Biochemist: The target is a DUF448 domain-containing protein from Actinomycetota, possibly just one domain of it.

Target sequence: MDRPARIDFLAVIPVRTCIGCRRPAAKPDLVRLVWDTAAGAVRVDRRQVLPGRGCYLHPGCGAAVVKRRAVGRALRRVVDGEQVATLLAAEGLT

Starting nanobody, numbered sequentially: QVQLQESGGGLVQPGGSLRLSCAASGSISSSTVFGWYRQVPGKERELVATIDSRGNTLFADSARGRFTISRGNAKNTVYLQMNNLKPEDTAVYYCWSIDVDGGGNNTWGQGTQVTVSS

The predicted pose of the binder on its target:
């Protein structure tokens, strides 16, 4: 039986779903957003190291994220849509 | 649905000032964020400033303290007042908007050239 055992080894690469386009991608190819409890606001976590619940988007999916109001749903928080749009614009993600 | 038209660009000496205007028309929701970006040839477009529907503003570090952004009361017009201009501010300036309640679409203007030179 000839099987691609080497494929199983590649399956350990972390995968996350973009909240904008809803397609999976390798975690390093995505930008992470987190809720910053101290600031009471959403923050961009470029190094993907901040604690807490996070969500992920492709760098080019910011408009879809705004349209879908996906950040609040993903972080389980009430978030201001204009503040999300402003944050994503400031970070070059729209 | 939204259309943006910039004006006010031109040639100015270092230390001078310019006021850019952006006239927005079409279907504009009450939840639209406006902003200004700029682009130097060969470089990525970069954010300069934003203003949301409540008047909250955000500025890039390069603009903070020298530029202000405002919205006309009875008009869908956004202004960028640029003071103490430097040669590094030379770029094409684009008006931009995103309509949060109107589908989340970005809209860009055609751009207006700002040149800061002796």

Structural biologist: All structures and outcomes here are a model's predictions, plausible but never checked by measurement.

Biochemist: What does N106->M do in the binder's CDR3?

Structural biologist: N106 only grazes target A63 and T94. With methionine, the modelled interaction gets stronger, and this candidate becomes the baseline. M106 rests against target A89 and T94, probably because a long, nonpolar side chain can reach and cover that patch. Elsewhere, binder T50 picks up target T86, and binder I98 trades target V66 for A85.

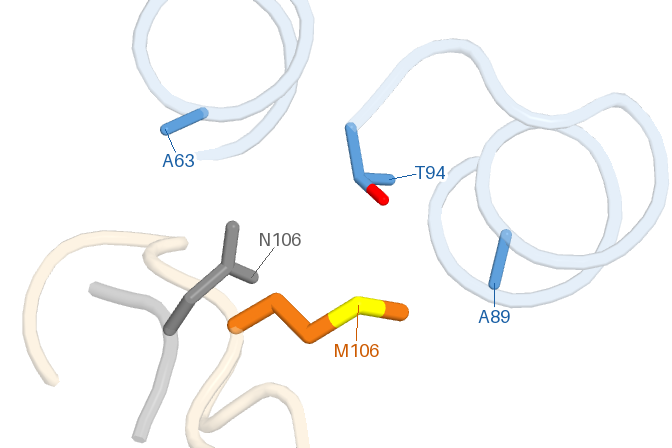
N106->M near target A63, A89 and T94, with the old side chain gray, the new one orange and target residues blue. Throughout, dashed lines are the polar contacts of just the one model drawn; the text follows the consensus of the predictions, so the two can differ.

Biochemist: And G103->D with G104->L, in the same loop?

Structural biologist: Both glycines skim target A63, with G103 also near K67 and G104 near V66. The predicted effect is strongly negative. No reliable binding pose emerges, so the cause is uncertain, but the loop may need glycine's small size or backbone freedom at one of these positions.

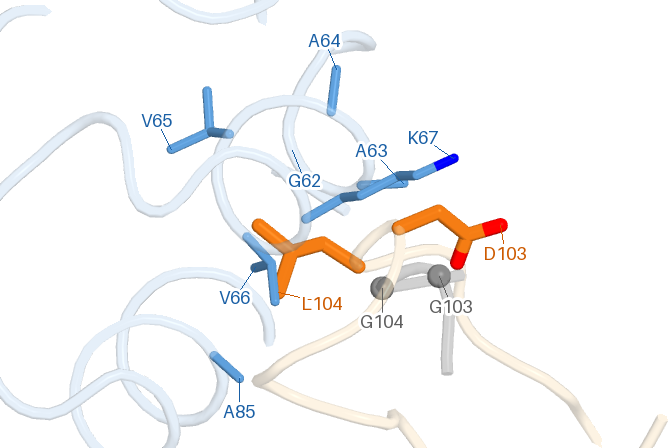
G103->D and G104->L overlaid on the baseline pose, around target A63, V66 and K67.

Biochemist: What about I98->L together with G104->K?

Structural biologist: In CDR3, I98 sits against target A85, while G104 brushes A63 and V66. The pair is expected to reduce affinity sharply. L98 keeps target A85 and adds A63, but K104 finds no lasting partner. Losing G104 is a plausible cause, though leucine's different branching could also matter.

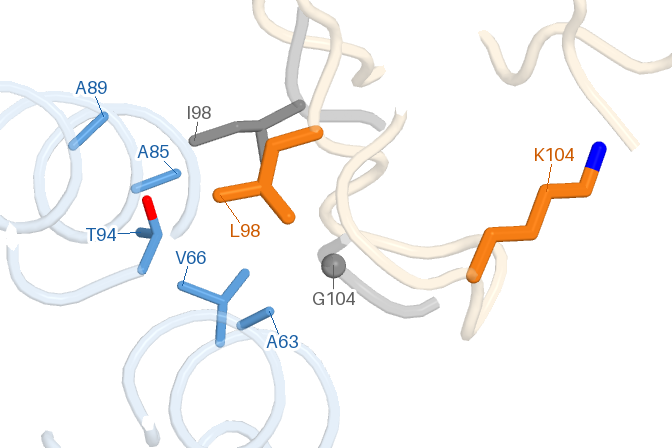
I98->L and G104->K, with target A63, V66 and A85.

Biochemist: In CDR1, how do S31->Y and V33->A fare?

Structural biologist: S31 hardly reaches target E82, whereas V33 presses against it. This candidate is computed to be highly unfavorable. Y31 gets no better hold, A33 contacts target T86 instead of E82, and binder V100 loses target V66. New hydrogen bonds from framework Y37 to the target backbone do not compensate. Shrinking the valine may remove support around E82.

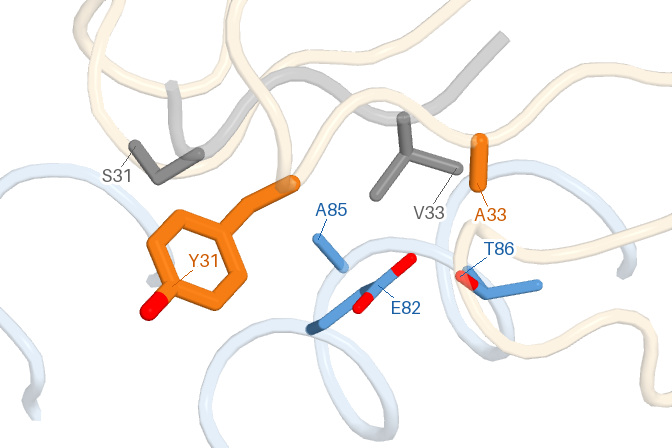
S31->Y and V33->A beside target E82, A85 and T86.

Biochemist: Suppose S31->I is paired with M106->D.

Structural biologist: The serine lies at the fringe of target E82, and the methionine covers A89 and T94. The modelled interaction gets much weaker. I31 does settle against E82, but D106 abandons methionine's partners for target A63, and the binder's T50 and I98 lose target T86 and A85. A short, charged side chain probably suits that largely nonpolar patch poorly.

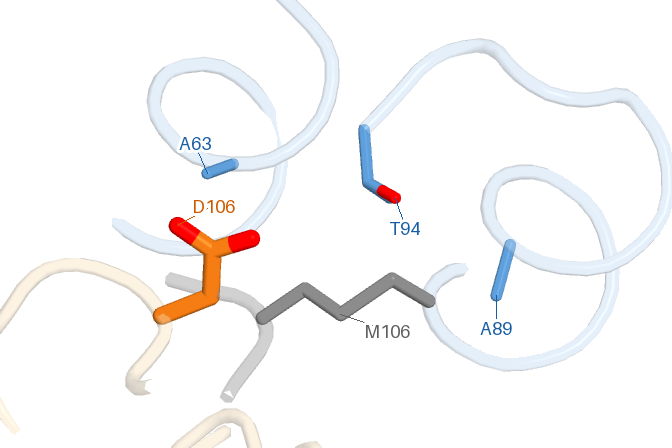
M106->D, with target A63, A89 and T94.

Biochemist: What happens with G103->P and G104->W?

Structural biologist: These glycines lie lightly along the target helix bearing A63, V66 and K67. Replacing them is expected to hurt badly, and the model cannot place the binder with confidence. Proline restricts the backbone and tryptophan demands room, so either could disrupt the loop.

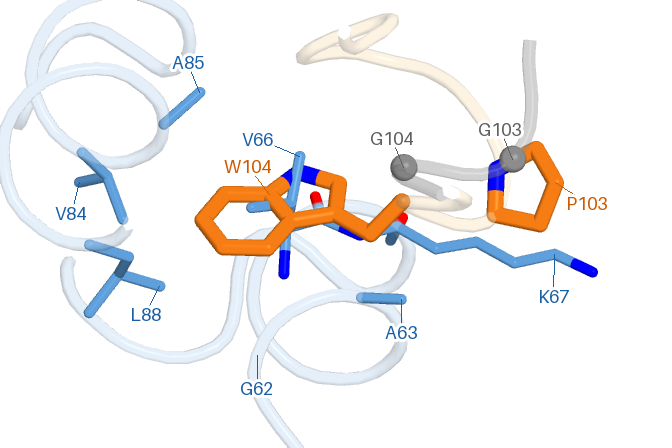
G103->P and G104->W superimposed on the baseline pose, near target A63, V66 and K67.

Biochemist: How about N105->A with M106->D?

Structural biologist: N105 makes glancing contact with target A63, and M106 lies on A89 and T94. A large drop in affinity is predicted. A105 has no stable contact, D106 again turns to A63, and binder Y37 loses its hydrogen bond to the backbone of target A89. Both candidates containing D106 show similar shifts, which casts suspicion on the aspartate, although neither isolates it.

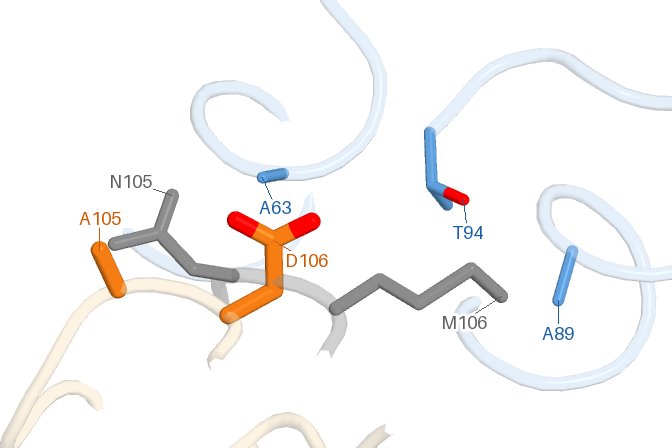
N105->A and M106->D, shown with target A63, A89 and T94.

Biochemist: And M106->T alone?

Structural biologist: Again the starting point is methionine against target A89 and T94. The mutation is computed to be very unfavorable. T106 makes no persistent contact, and binder T50 loses target T86. Threonine is uncharged, so avoiding charge is not enough. Methionine's reach and nonpolar surface probably explain its advantage over asparagine, aspartate and threonine.

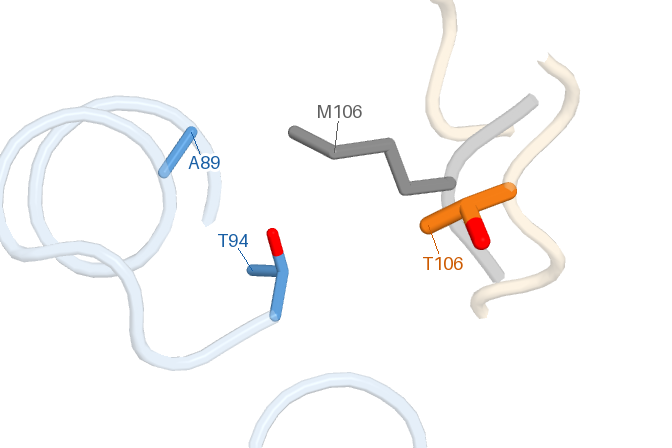
M106->T next to target A89 and T94.

Biochemist: What do S31->R and D101->N do together?

Structural biologist: S31 scarcely touches target E82, while D101 in CDR3 forms a salt bridge with target R69. The predicted effect is positive, and both mutations join M106 in the baseline. R31 lies against E82 and forms salt bridges with both D80 and E82 on the target. N101 still engages R69 through a hydrogen bond. A long, positive side chain suits that acidic patch, though the gain cannot be assigned to either mutation alone.

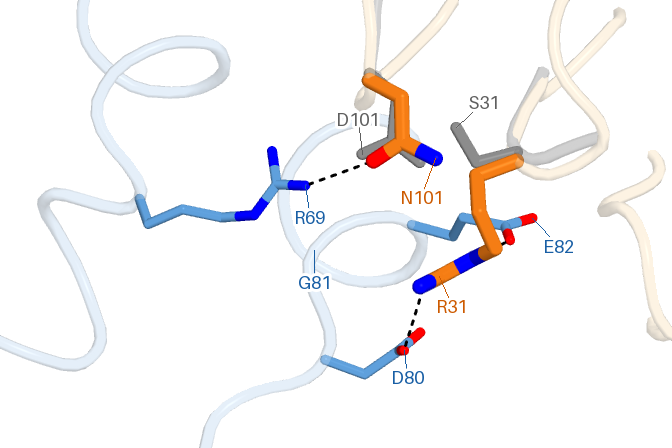
S31->R and D101->N, with target R69, D80 and E82.

Biochemist: Does I98->V with G103->S change anything?

Structural biologist: I98 contacts target A85, and G103 skims A63 and K67. Predicted affinity is essentially unchanged, so the baseline stays. V98 and S103 keep those same contacts, while binder V33 gains target T86 and M106 loses target T94. Valine preserves isoleucine's branching near the backbone, which may be why it fits, and position 103 apparently need not be glycine.

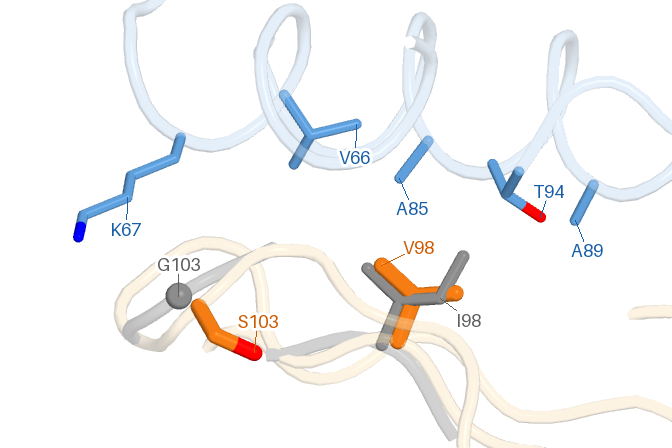
I98->V and G103->S, with target V66, K67 and A85.

Biochemist: In CDR2, what is the effect of D52->H?

Structural biologist: D52 rests against target E82, putting like charges close together. Histidine is expected to reduce affinity greatly. H52 removes that pairing, contacts target E82 and Q83, and hydrogen-bonds to T86. These contacts look attractive and do not explain the result.

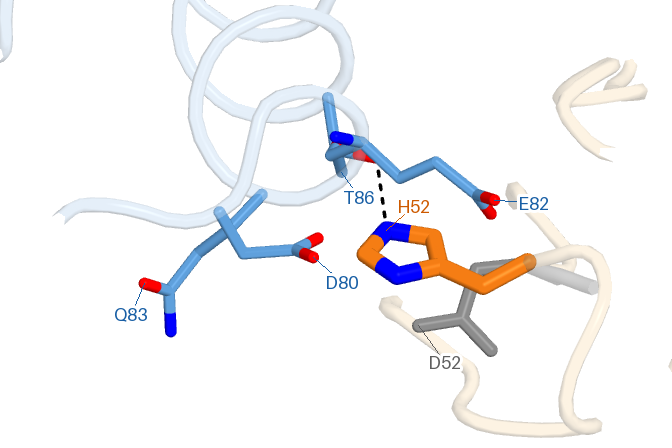
D52->H among target D80, E82, Q83 and T86.

Biochemist: And V33->H, in CDR1?

Structural biologist: The valine is tucked against target E82. Here the predicted effect is severely negative, with no dependable pose to inspect. A larger, polar ring may not fit the space. Together with the candidate carrying alanine here, this suggests a preference for valine's size and shape.

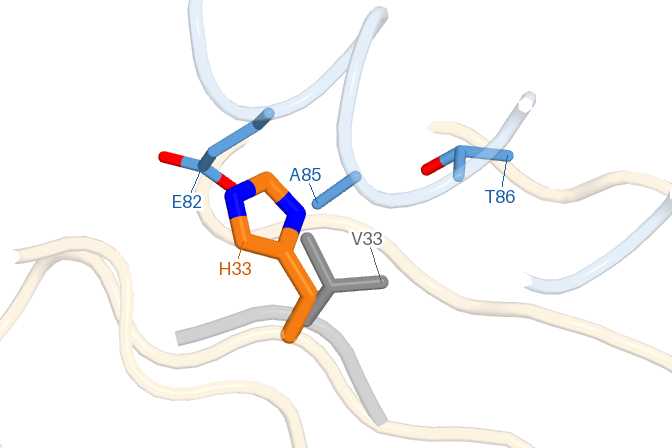
V33->H placed on the baseline pose, beside target E82, A85 and T86.

Biochemist: What of L58->F with G102->Q?

Structural biologist: L58 in CDR2 brushes target T86 and A90, and G102 in CDR3 has no consistent partner. The modelled interaction becomes far weaker. F58 rests on target A90, while Q102 still holds nothing. The contacts offer no clear explanation, though the ring might fit awkwardly or the loop might depend on the glycine.

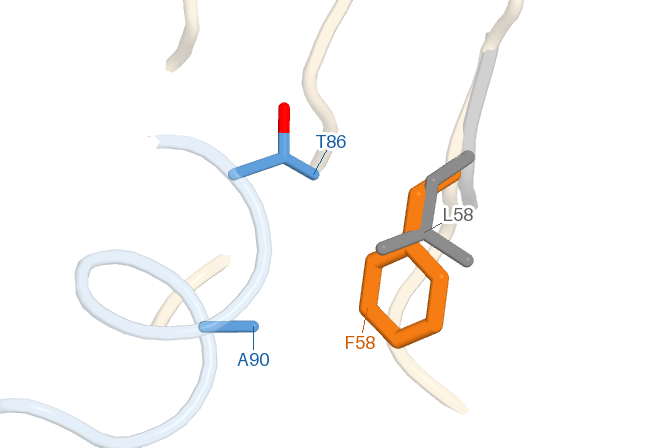
L58->F near target T86 and A90.

Biochemist: How does D52->E combined with G103->D turn out?

Structural biologist: D52 lies against the like-charged target E82, and G103 grazes A63 and K67. This pair is expected to enhance affinity, and both mutations enter the baseline. E52 contacts target E82 and Q83 and hydrogen-bonds to T86, despite sitting near the negative D80 and E82. Binder L58 also settles onto T86, while D103 remains peripheral.

Histidine reached the same partners, so those contacts alone cannot explain the gain. Glutamate's flexibility may fit better, or D103 may contribute through attraction to target K67. Tolerance of D103 also points to G104->L as the likelier problem in their earlier pairing.

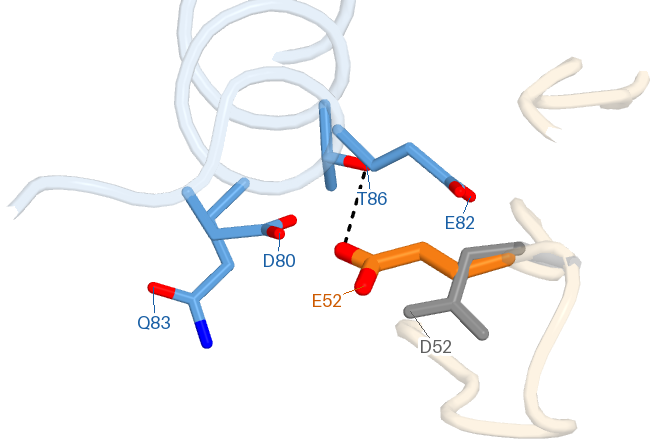
D52->E, with target D80, E82, Q83 and T86.

Biochemist: What follows from S53->L and V100->L?

Structural biologist: S53 in CDR2 hydrogen-bonds to target E82 through both side chain and backbone. V100 in CDR3 nestles among target V66, R69, G81 and E82, with a backbone hydrogen bond to R69. The combination is expected to hurt considerably. L100 retains most of those contacts, but L53 loses its hold on E82. Binder R31 also loses its salt bridge to target D80, and E52 its hydrogen bond to target T86. Removing the serine hydroxyl may unravel this polar network, though the larger L100 could contribute.

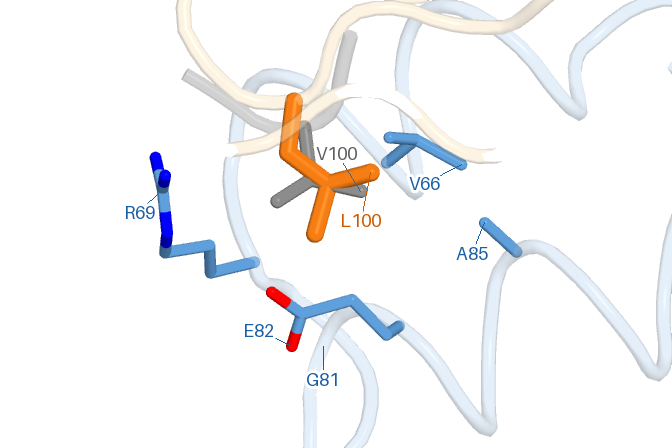
V100->L among target V66, R69, G81 and E82.

Biochemist: And T32->M?

Structural biologist: This CDR1 threonine has only marginal contact with target E82. The mutation is computed to be about neutral and is not kept. M32 is just as marginal, so its extra length probably adds nothing to the interface.

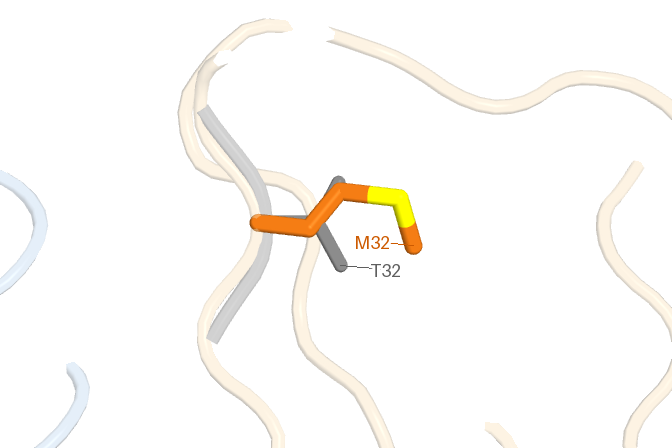
T32->M, with no target residue close enough to draw.

Biochemist: What about D103->S with N105->P?

Structural biologist: Both residues skirt target A63, and D103 also approaches K67. The predicted effect is heavily negative, and no convincing pose is found. Serine was tolerated at 103 in an earlier baseline, so proline is the likelier cause, perhaps by forcing an unsuitable bend into CDR3.

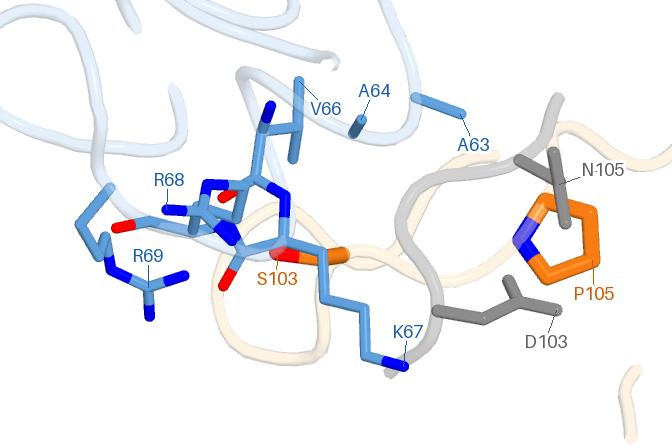
D103->S and N105->P overlaid on the baseline pose, near target A63, V66 and K67.

Biochemist: Which design comes out best overall?

Structural biologist: The one carrying S31->R, D52->E, D101->N, G103->D and N106->M. Its interface is modelled with confidence, and it is predicted to bind much more strongly than the starting nanobody.

Final sequence: QVQLQESGGGLVQPGGSLRLSCAASGSISSRTVFGWYRQVPGKERELVATIESRGNTLFADSARGRFTISRGNAKNTVYLQMNNLKPEDTAVYYCWSIDVNGDGNMTWGQGTQVTVSS

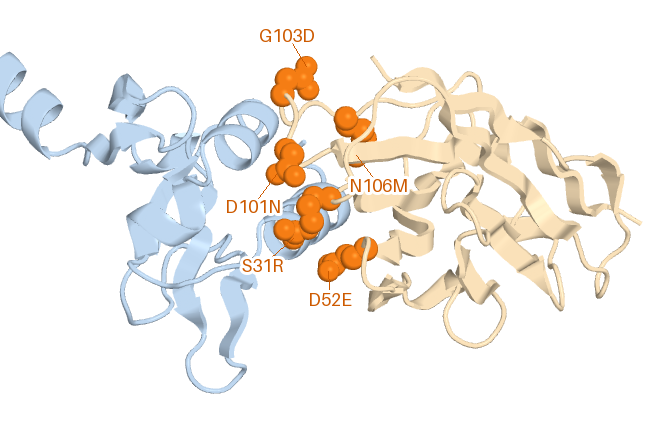
The final complex, with the target pale blue, the binder pale orange and side chains that differ from the start as orange spheres.

Biochemist: So what does this target want from a binder?

Structural biologist: Around target D80 and E82, the predictions favor a long, positive R31, a compact V33 and the hydrogen-bonding S53. Nearby, binder E52 reaches target Q83 and T86. Target R69 takes hydrogen bonds from binder N101 and the backbone of V100, so a salt bridge there seems dispensable.

Along the target helix from A85 to A90, they favor mostly nonpolar packing from binder L47, T50, L58, W96, isoleucine or valine at 98, and especially the long M106. Binder Y37 adds a hydrogen bond to the backbone of target A89.

They disfavor short, polar side chains at binder position 106 and histidine at 33 or 52. With less certainty, since these mutations came in pairs, they argue for keeping S53, G102 and G104 and against proline in that stretch of CDR3. Even residues that hardly touch the target may matter to the shape of the loop.